Designing a nanobody against a histidine kinase domain

A phenylalanine on one of the target's helices is the landmark of this site, touched by all three CDR loops of the starting nanobody. The target is a signal transduction histidine kinase dimerisation/phosphoacceptor domain-containing protein from Candidatus Colwellbacteria, possibly just one domain of it. All structures and binding effects here are computed, and none has been measured.

Target sequence: MENPGEGQEDHLRVLKHNLKTPLTVVKGYLSFWKNDSNLRFPPKKQKEFVMKALENAEKLEELINTTFEEIMKDYEKKENKVI

Starting nanobody: QVQLQESGGGLVQAGGSLRLSCAASGTTLSLYNAGWYRQAPGKEREFVATIVGSVATTYADSVKGRFTISRDNAKNTVYLQMNSLKPEDTAVYYCAVIPISSPDDLYWGQGTQVTVSS

Predicted complex (target, then binder):
């Protein structure tokens, strides 16, 4: 016997994880930048870390936009329902 | 009171492979960014590899394609798989971790010796 509420909770947990993944990557690469004097990264790697942080910020933005559009479509369907 | 212990070093012939492990105690590694560094005699410590999150990895150019960093959060351990080893990979290898929330708090392991004979 399937529990419908558990399917929605699993979907929300996956969505939360998907949103947090690129954010964790942004924070991780920027933390290396802050700690550079102790870690002594080559100059090319320092630039690479900033670029990777930017790439993941853009991934996060796209995921947020996609999620928002799906939510708005659901609201529009509910308001435009014709019987 | 983060404590890091490297293991898996040793003597290996050129072209061989080793897998280094960095086991953490006193903390949960999923809260940290992790990396591997190495220092050869008479040289400055140099970057080898980092892992951010579960899969975001970066490598020094000299090891890219030969080394793979990974983590197992259930075992609280970070790994470095080293393939196609060269004599110039000879060094003491150090595990390092940085808390994601407190990036000023850098922790180092004790190091493990890797020696690659030609």
């Amino acid at each position: 016997m399937e529990n419908p509420g558990e399917g929605q909770e699993d979907h929300l947990r996956v969505l939360k994880h998907n949103l947090k993944t690129p954010l964790t990557v942004v924070k991780g690469y920027l933390s290396f930048w802050k700690n550079d004097s102790n870690l002594r990264f080559p100059p090319k790697k320092q630039k690479e870390f900033v670029m990777k942080a930017l790439e993941n910020a853009e991934k996060l933005e796209e995921l947020i936009n996609t999620t928002f559009e799906e939510i708005m479509k659901d609201y529009e369907k509910k308001e435009n329902k014709v019987i | 009171q983060v404590q890091l212990q490297e293991s898996g070093g040793g003597l290996v012939q050129a072209g061989g492979s080793l897998r280094l492990s960095c086991a953490a105690s006193g903390t949960t590694l999923s809260l940290y960014n992790a990396g591997w560094y190495r220092q050869a005699p008479g040289k400055e410590r140099e970057f080898v590899a980092t892992i951010v999150g579960s899969v975001a990895t970066t490598y020094a150019d000299s090891v890219k394609g030969r080394f793979t960093i990974s983590r197992d959060n259930a075992k609280n351990t970070v790994y470095l798989q080293m393939n196609s080893l060269k004599p110039e990979d000879t060094a003491v290898y150090y595990c390092a971790v940085i808390p994601i929330s407190s990036p000023d708090d850098l922790y180092w392991g004790q190091g493990t010796q890797v020696t690659v004979s030609s």

Numbering runs sequentially along each chain and follows no antibody scheme. Residues belong to the binder unless marked as the target's. At the start, Asn33, Thr50, Val52 and Ile98 surround that phenylalanine, target Phe32, while framework residues Tyr37, Phe47 and Trp108 cover the patch formed by target Leu39 and Phe41. Each trial modifies the best design so far, called the parent.

Trial 1. Changing Ile100 to Tyr in CDR3 is predicted to leave binding about the same. The isoleucine only grazes target Thr24 and Lys27, whereas the tyrosine lies against target Thr24 and Gly28. The closer contact brings no evident benefit, so Ile100 stays.

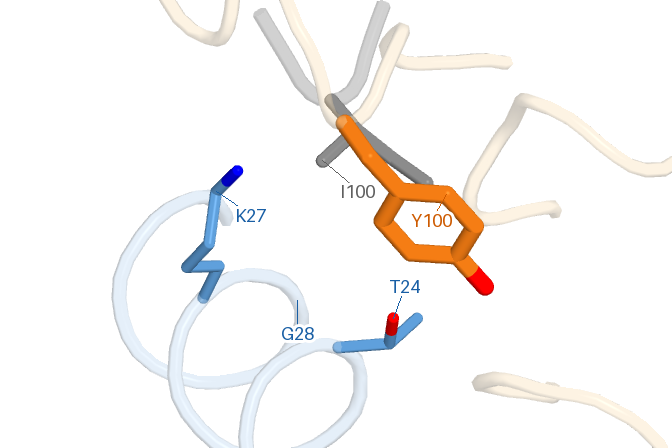
Ile100 to Tyr beside target Thr24, Lys27 and Gly28, with the old side chain gray, the new one orange and target residues blue. The close-ups each come from a single predicted structure, whose polar contacts are dashed; the discussion ignores those that don't recur across predictions.

Trial 2. Gly53 to Thr in CDR2 is predicted to weaken binding. The glycine sits just within reach of target Thr24, and with threonine the complex cannot be modelled reliably. A branched side chain may crowd the helix, or the loop may need a backbone shape that glycine adopts more easily.

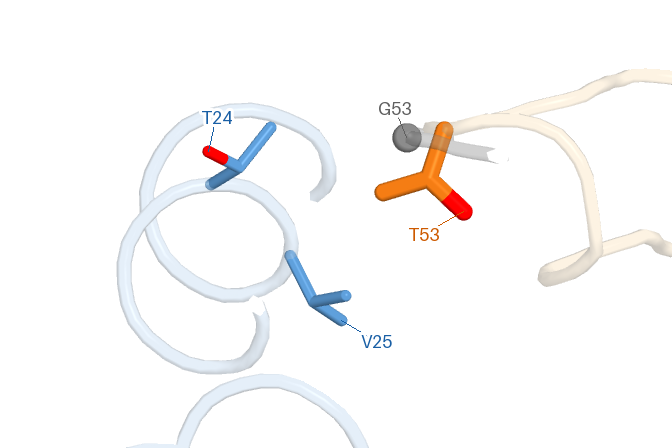
Gly53 to Thr, with target Thr24 and Val25.

Trial 3. With Gly53 to Leu, the prediction is again weaker binding. The glancing contact with target Thr24 gives way to an uncertain placement. Since both a polar and a hydrophobic replacement lose ground, glycine's size or flexibility probably matters, and the parent keeps it.

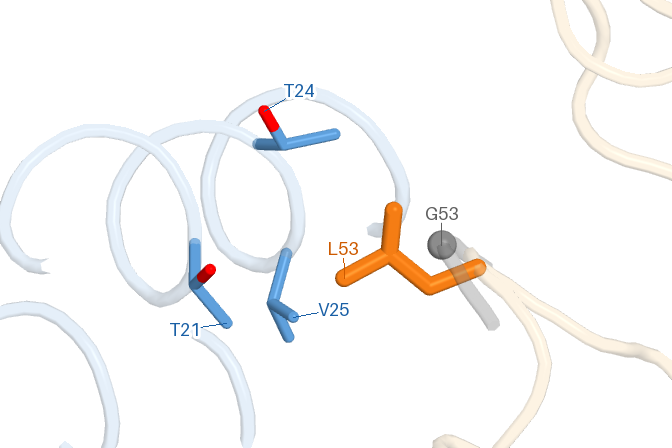
Gly53 to Leu, with target Thr21, Thr24 and Val25.

Trial 4. Thr58 to Ser and Tyr59 to Ala, made together in CDR2, are predicted to strengthen binding. Position 58 trades a hydrogen bond to target Tyr29 for bonds to target Lys45 and Glu48, while staying against target Phe49. Position 59 keeps its backbone bond to target Lys45. Nearby, the Thr57 backbone gains a bond to target Lys52, though Asp61 loses its salt bridge to target Lys45. The smaller serine may fit its hydroxyl better among these charged residues, but neither replacement is tested alone. Both enter the parent.

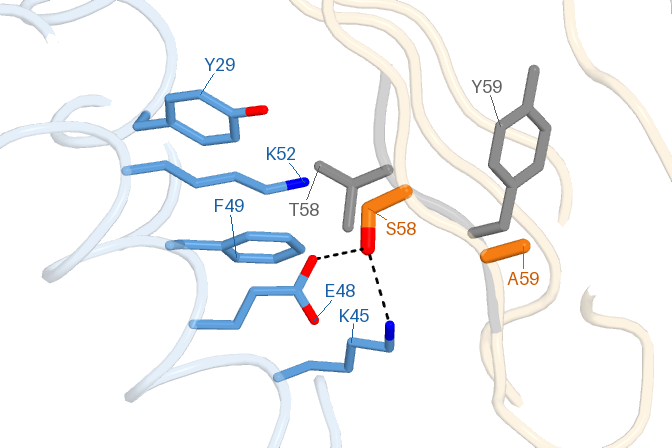
Thr58 to Ser and Tyr59 to Ala, with target Tyr29, Lys45, Glu48, Phe49 and Lys52.

Trial 5. Pro99 to His in CDR3 makes little predicted difference. Proline brushes target Ser31 and Lys34, and histidine brushes only the serine. Pro103 picks up contacts with that helix, but without an overall gain the replacement is dropped.

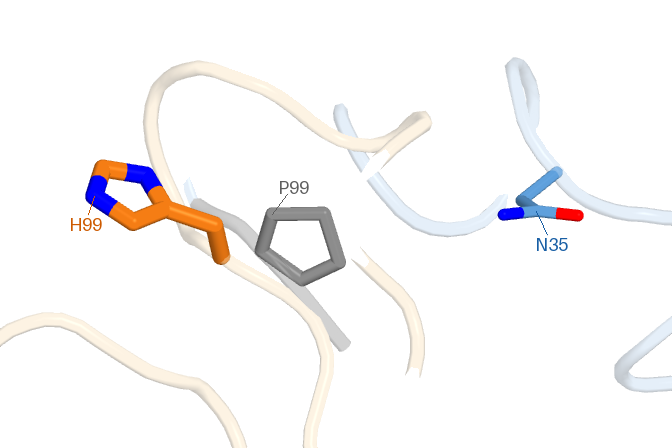
Pro99 to His, with target Asn35.

Trial 6. Pro103 to Gln, also in CDR3, is predicted to strengthen binding and is carried forward. The proline has no consistent contact in the parent, while the glutamine's backbone hydrogen-bonds to target Lys34. The backbones of Pro99 and Ser101 gain bonds to target Lys34 and Ser31 respectively, although Asn33 and Tyr37 each lose a hydrogen bond. Because the new bonds come from the main chain, the benefit may lie in freeing the loop from proline's rigid ring.

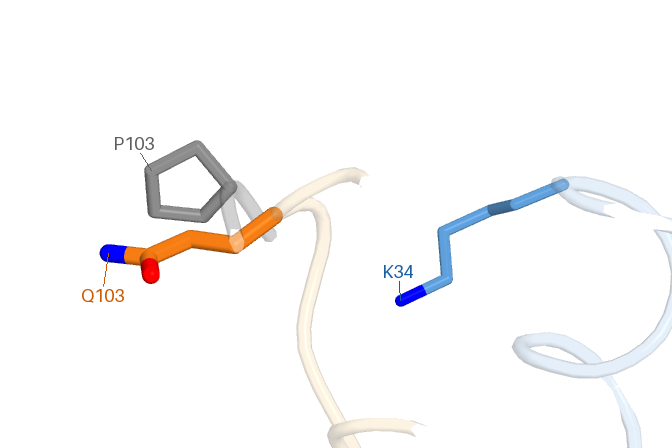
Pro103 to Gln, with target Lys34.

Trial 7. Predicted binding holds level after Ala59 to Asp, so alanine remains. Both residues bond to target Lys45 through the backbone, which needs no particular side chain. The added carboxylate forms no salt bridge with that lysine.

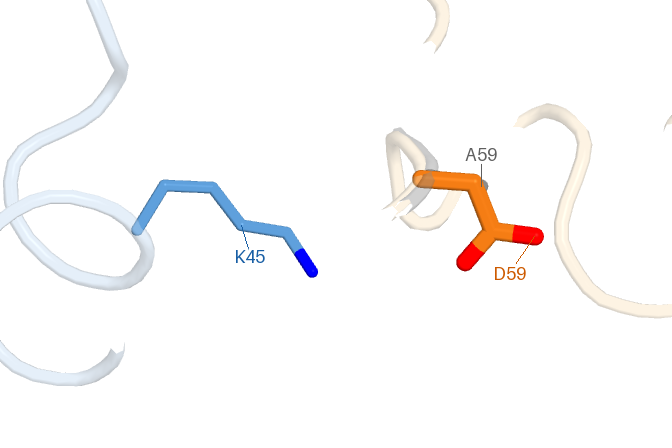
Ala59 to Asp, with target Lys45.

Trial 8. Pairing Ala59 to Tyr with Ile100 to Gln is predicted to weaken binding, and neither is kept. The backbone bond from position 59 to target Lys45 survives. Ile100, however, by now rests on target Thr24, Lys27 and Gly28, and glutamine only skims that stretch. Asn33 also loses hold of target Gly28. Lost hydrophobic packing is a plausible cause, though the tyrosine may contribute.

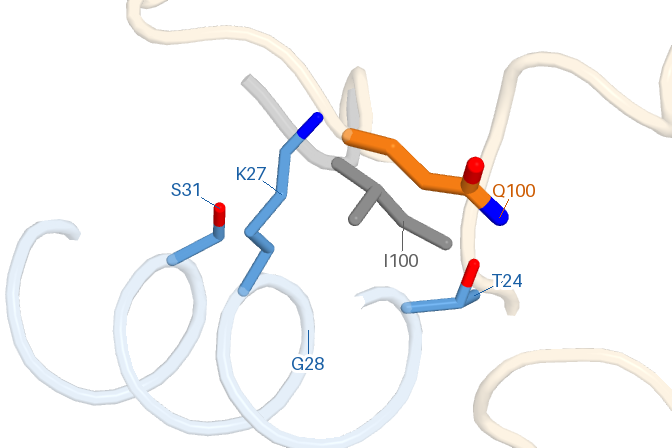
Ile100 to Gln, with target Thr24, Lys27, Gly28 and Ser31.

Trial 9. Ser58 to Phe is predicted to weaken binding greatly. Serine bonds to target Lys45 and Glu48 and touches target Phe49, whereas the variant yields no trustworthy arrangement of the two proteins. The ring cannot make those hydrogen bonds and is probably too large for the space.

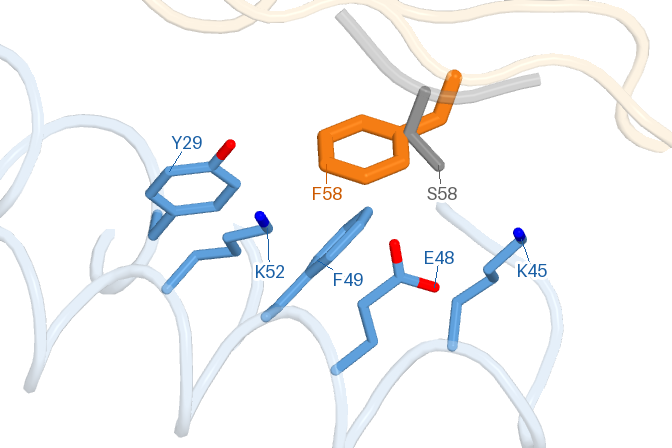
Ser58 to Phe, with target Tyr29, Lys45, Glu48, Phe49 and Lys52.

Trial 10. Ser58 to Val is also predicted to weaken binding, though less severely. Valine fits against target Lys45 and Phe49 but gives up serine's hydrogen bonds, and a restored salt bridge from Asp61 to target Lys45 does not compensate. This suggests that the hydroxyl matters as well as size. Ser58 stays.

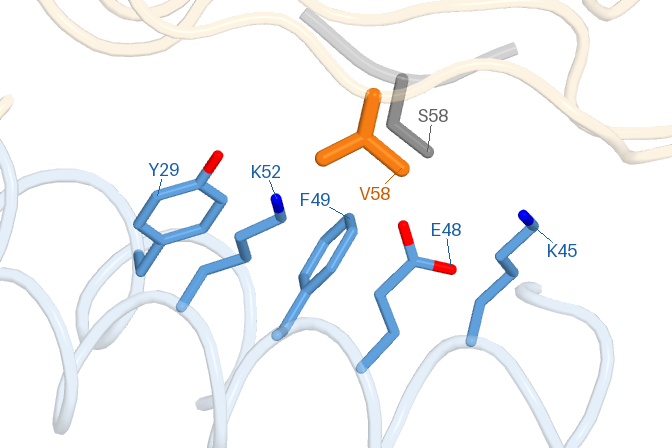
Ser58 to Val, with target Tyr29, Lys45, Glu48, Phe49 and Lys52.

Trial 11. Stronger binding is predicted for Ile98 to Asn in CDR3, which joins the parent. Isoleucine presses against target Phe32, Lys34 and Asn35. Asparagine keeps the phenylalanine contact and adds hydrogen bonds to target Ser31 and Asn35, while Asn33 regains its bond to target Ser31. An amide of similar size seems better matched to the polar rim around the aromatic ring.

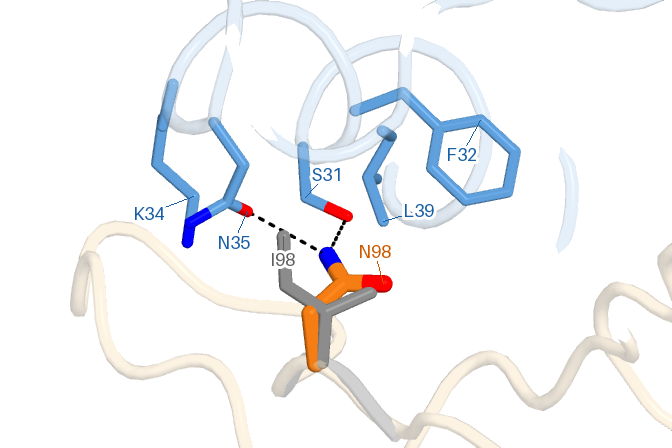
Ile98 to Asn, with target Ser31, Phe32, Lys34, Asn35 and Leu39.

Trial 12. Together, Thr50 to Phe in CDR2 and Gln103 to Lys in CDR3 are predicted to weaken binding sharply, and both are discarded. In the parent, Thr50 nestles against target Phe32 and Phe49, and the Gln103 backbone bonds to target Lys34. The variant cannot be placed with confidence. Crowding between aromatic rings could explain this, as could repulsion between lysines, and the trial cannot separate them.

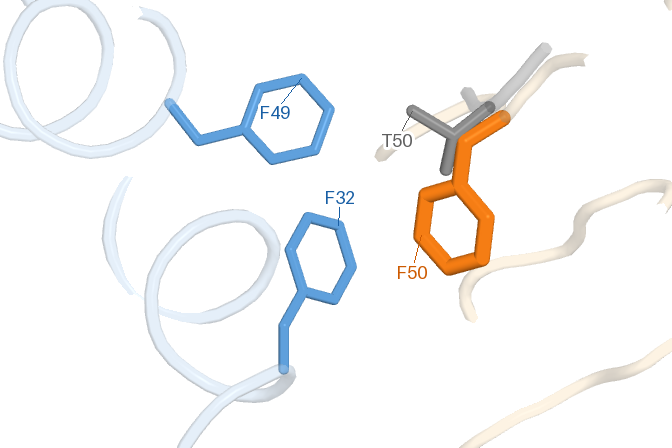
Thr50 to Phe, with target Phe32 and Phe49.

Trial 13. Asp105 to Glu in CDR3 leaves predicted binding essentially unchanged and is not adopted. Aspartate scarcely reaches target Asn35, and glutamate finds no lasting partner. Asp104 loses its backbone bond to target Asn35 at no apparent cost.

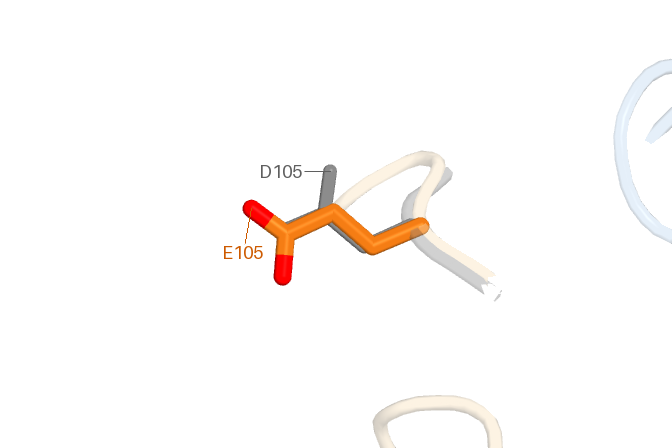
Asp105 to Glu, with no target residue close enough to be drawn.

Trial 14. Next door, Asp104 to Thr is predicted to be neutral. Either residue leans on target Lys34 and bonds through its backbone to target Asn35, so the negative charge appears dispensable. The parent retains aspartate.

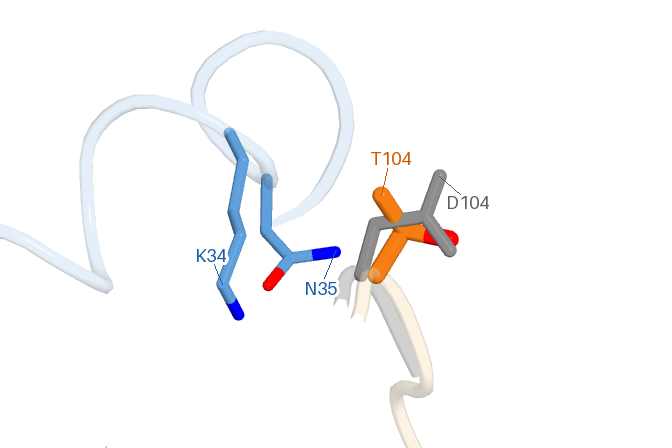
Asp104 to Thr, with target Lys34 and Asn35.

Trial 15. In CDR2, Ala56 to Ser is predicted to strengthen binding, giving a new parent. Serine preserves alanine's packing against target Val25 and Tyr29 and adds a hydrogen bond to that tyrosine. The likely advantage is a polar partner for the tyrosine with very little extra bulk.

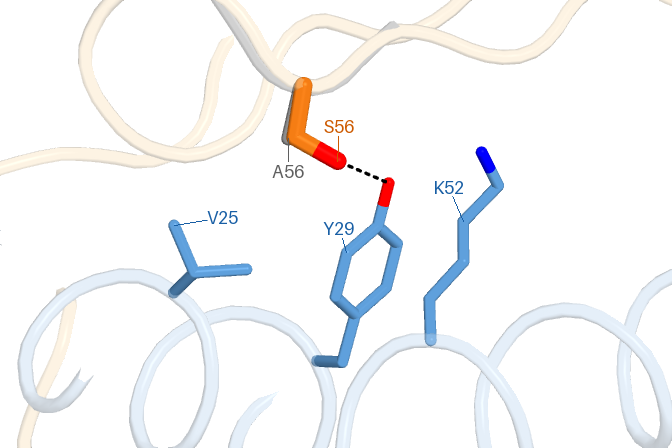
Ala56 to Ser, with target Val25, Tyr29 and Lys52.

Trial 16. Ser56 to Thr is predicted to weaken binding, so serine stays. Threonine still touches target Val25 and Tyr29, but the hydrogen bond disappears, and Thr50 shifts from target Phe49 to target Phe41. The extra methyl group may turn the hydroxyl away from its partner.

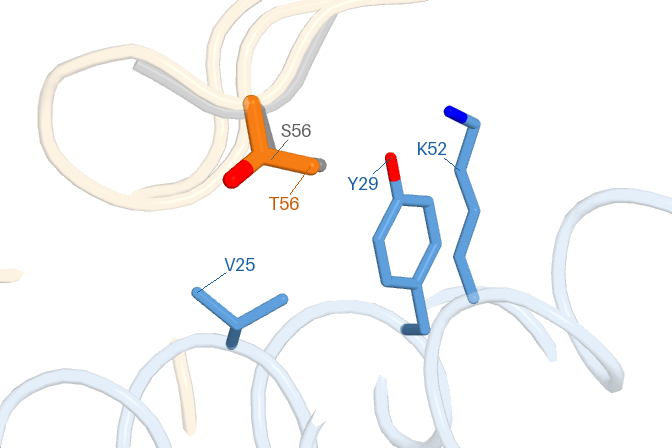
Ser56 to Thr, with target Val25, Tyr29 and Lys52.

The best design overall comes from trial 15 and carries Ala56 to Ser, Thr58 to Ser, Tyr59 to Ala, Ile98 to Asn and Pro103 to Gln. It is predicted to bind far better than the start, with moderate confidence in the modelled interface.

Final nanobody: QVQLQESGGGLVQAGGSLRLSCAASGTTLSLYNAGWYRQAPGKEREFVATIVGSVSTSAADSVKGRFTISRDNAKNTVYLQMNSLKPEDTAVYYCAVNPISSQDDLYWGQGTQVTVSS

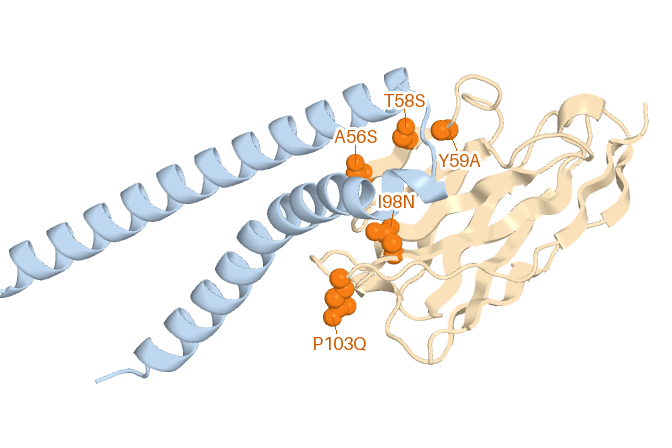
The whole final complex, with the target pale blue, the binder pale orange and side chains that differ from the start as orange spheres.

Against this target, the predictions favor a hydrophobic core edged by small hydrogen-bonding residues. Thr50 and Val52 cover target Phe32 and its neighbours, while Tyr37, Phe47, Leu106 and Trp108 cover the patch at target Leu39 and Phe41. Glu44 and Asp61 pair with target Arg40 and Lys44. Apart from Thr50, these positions are never varied, so their roles rest on modelled contacts alone.

Around that core, the favored side chains are serine at 56 for target Tyr29, serine at 58 for target Lys45 and Glu48, and asparagine at 98, which joins Asn33 in bonding to target Ser31. Position 100 appears to suit a side chain that can pack against the helix, and glutamine is preferred to proline at 103, although it holds no steady contact in the final model. The single replacements tried at 59, 99, 104 and 105 change little. The predictions argue against adding a side chain at Gly53, branching at 56, or putting a hydrophobic residue at 58, and against combining phenylalanine at 50 with lysine at 103.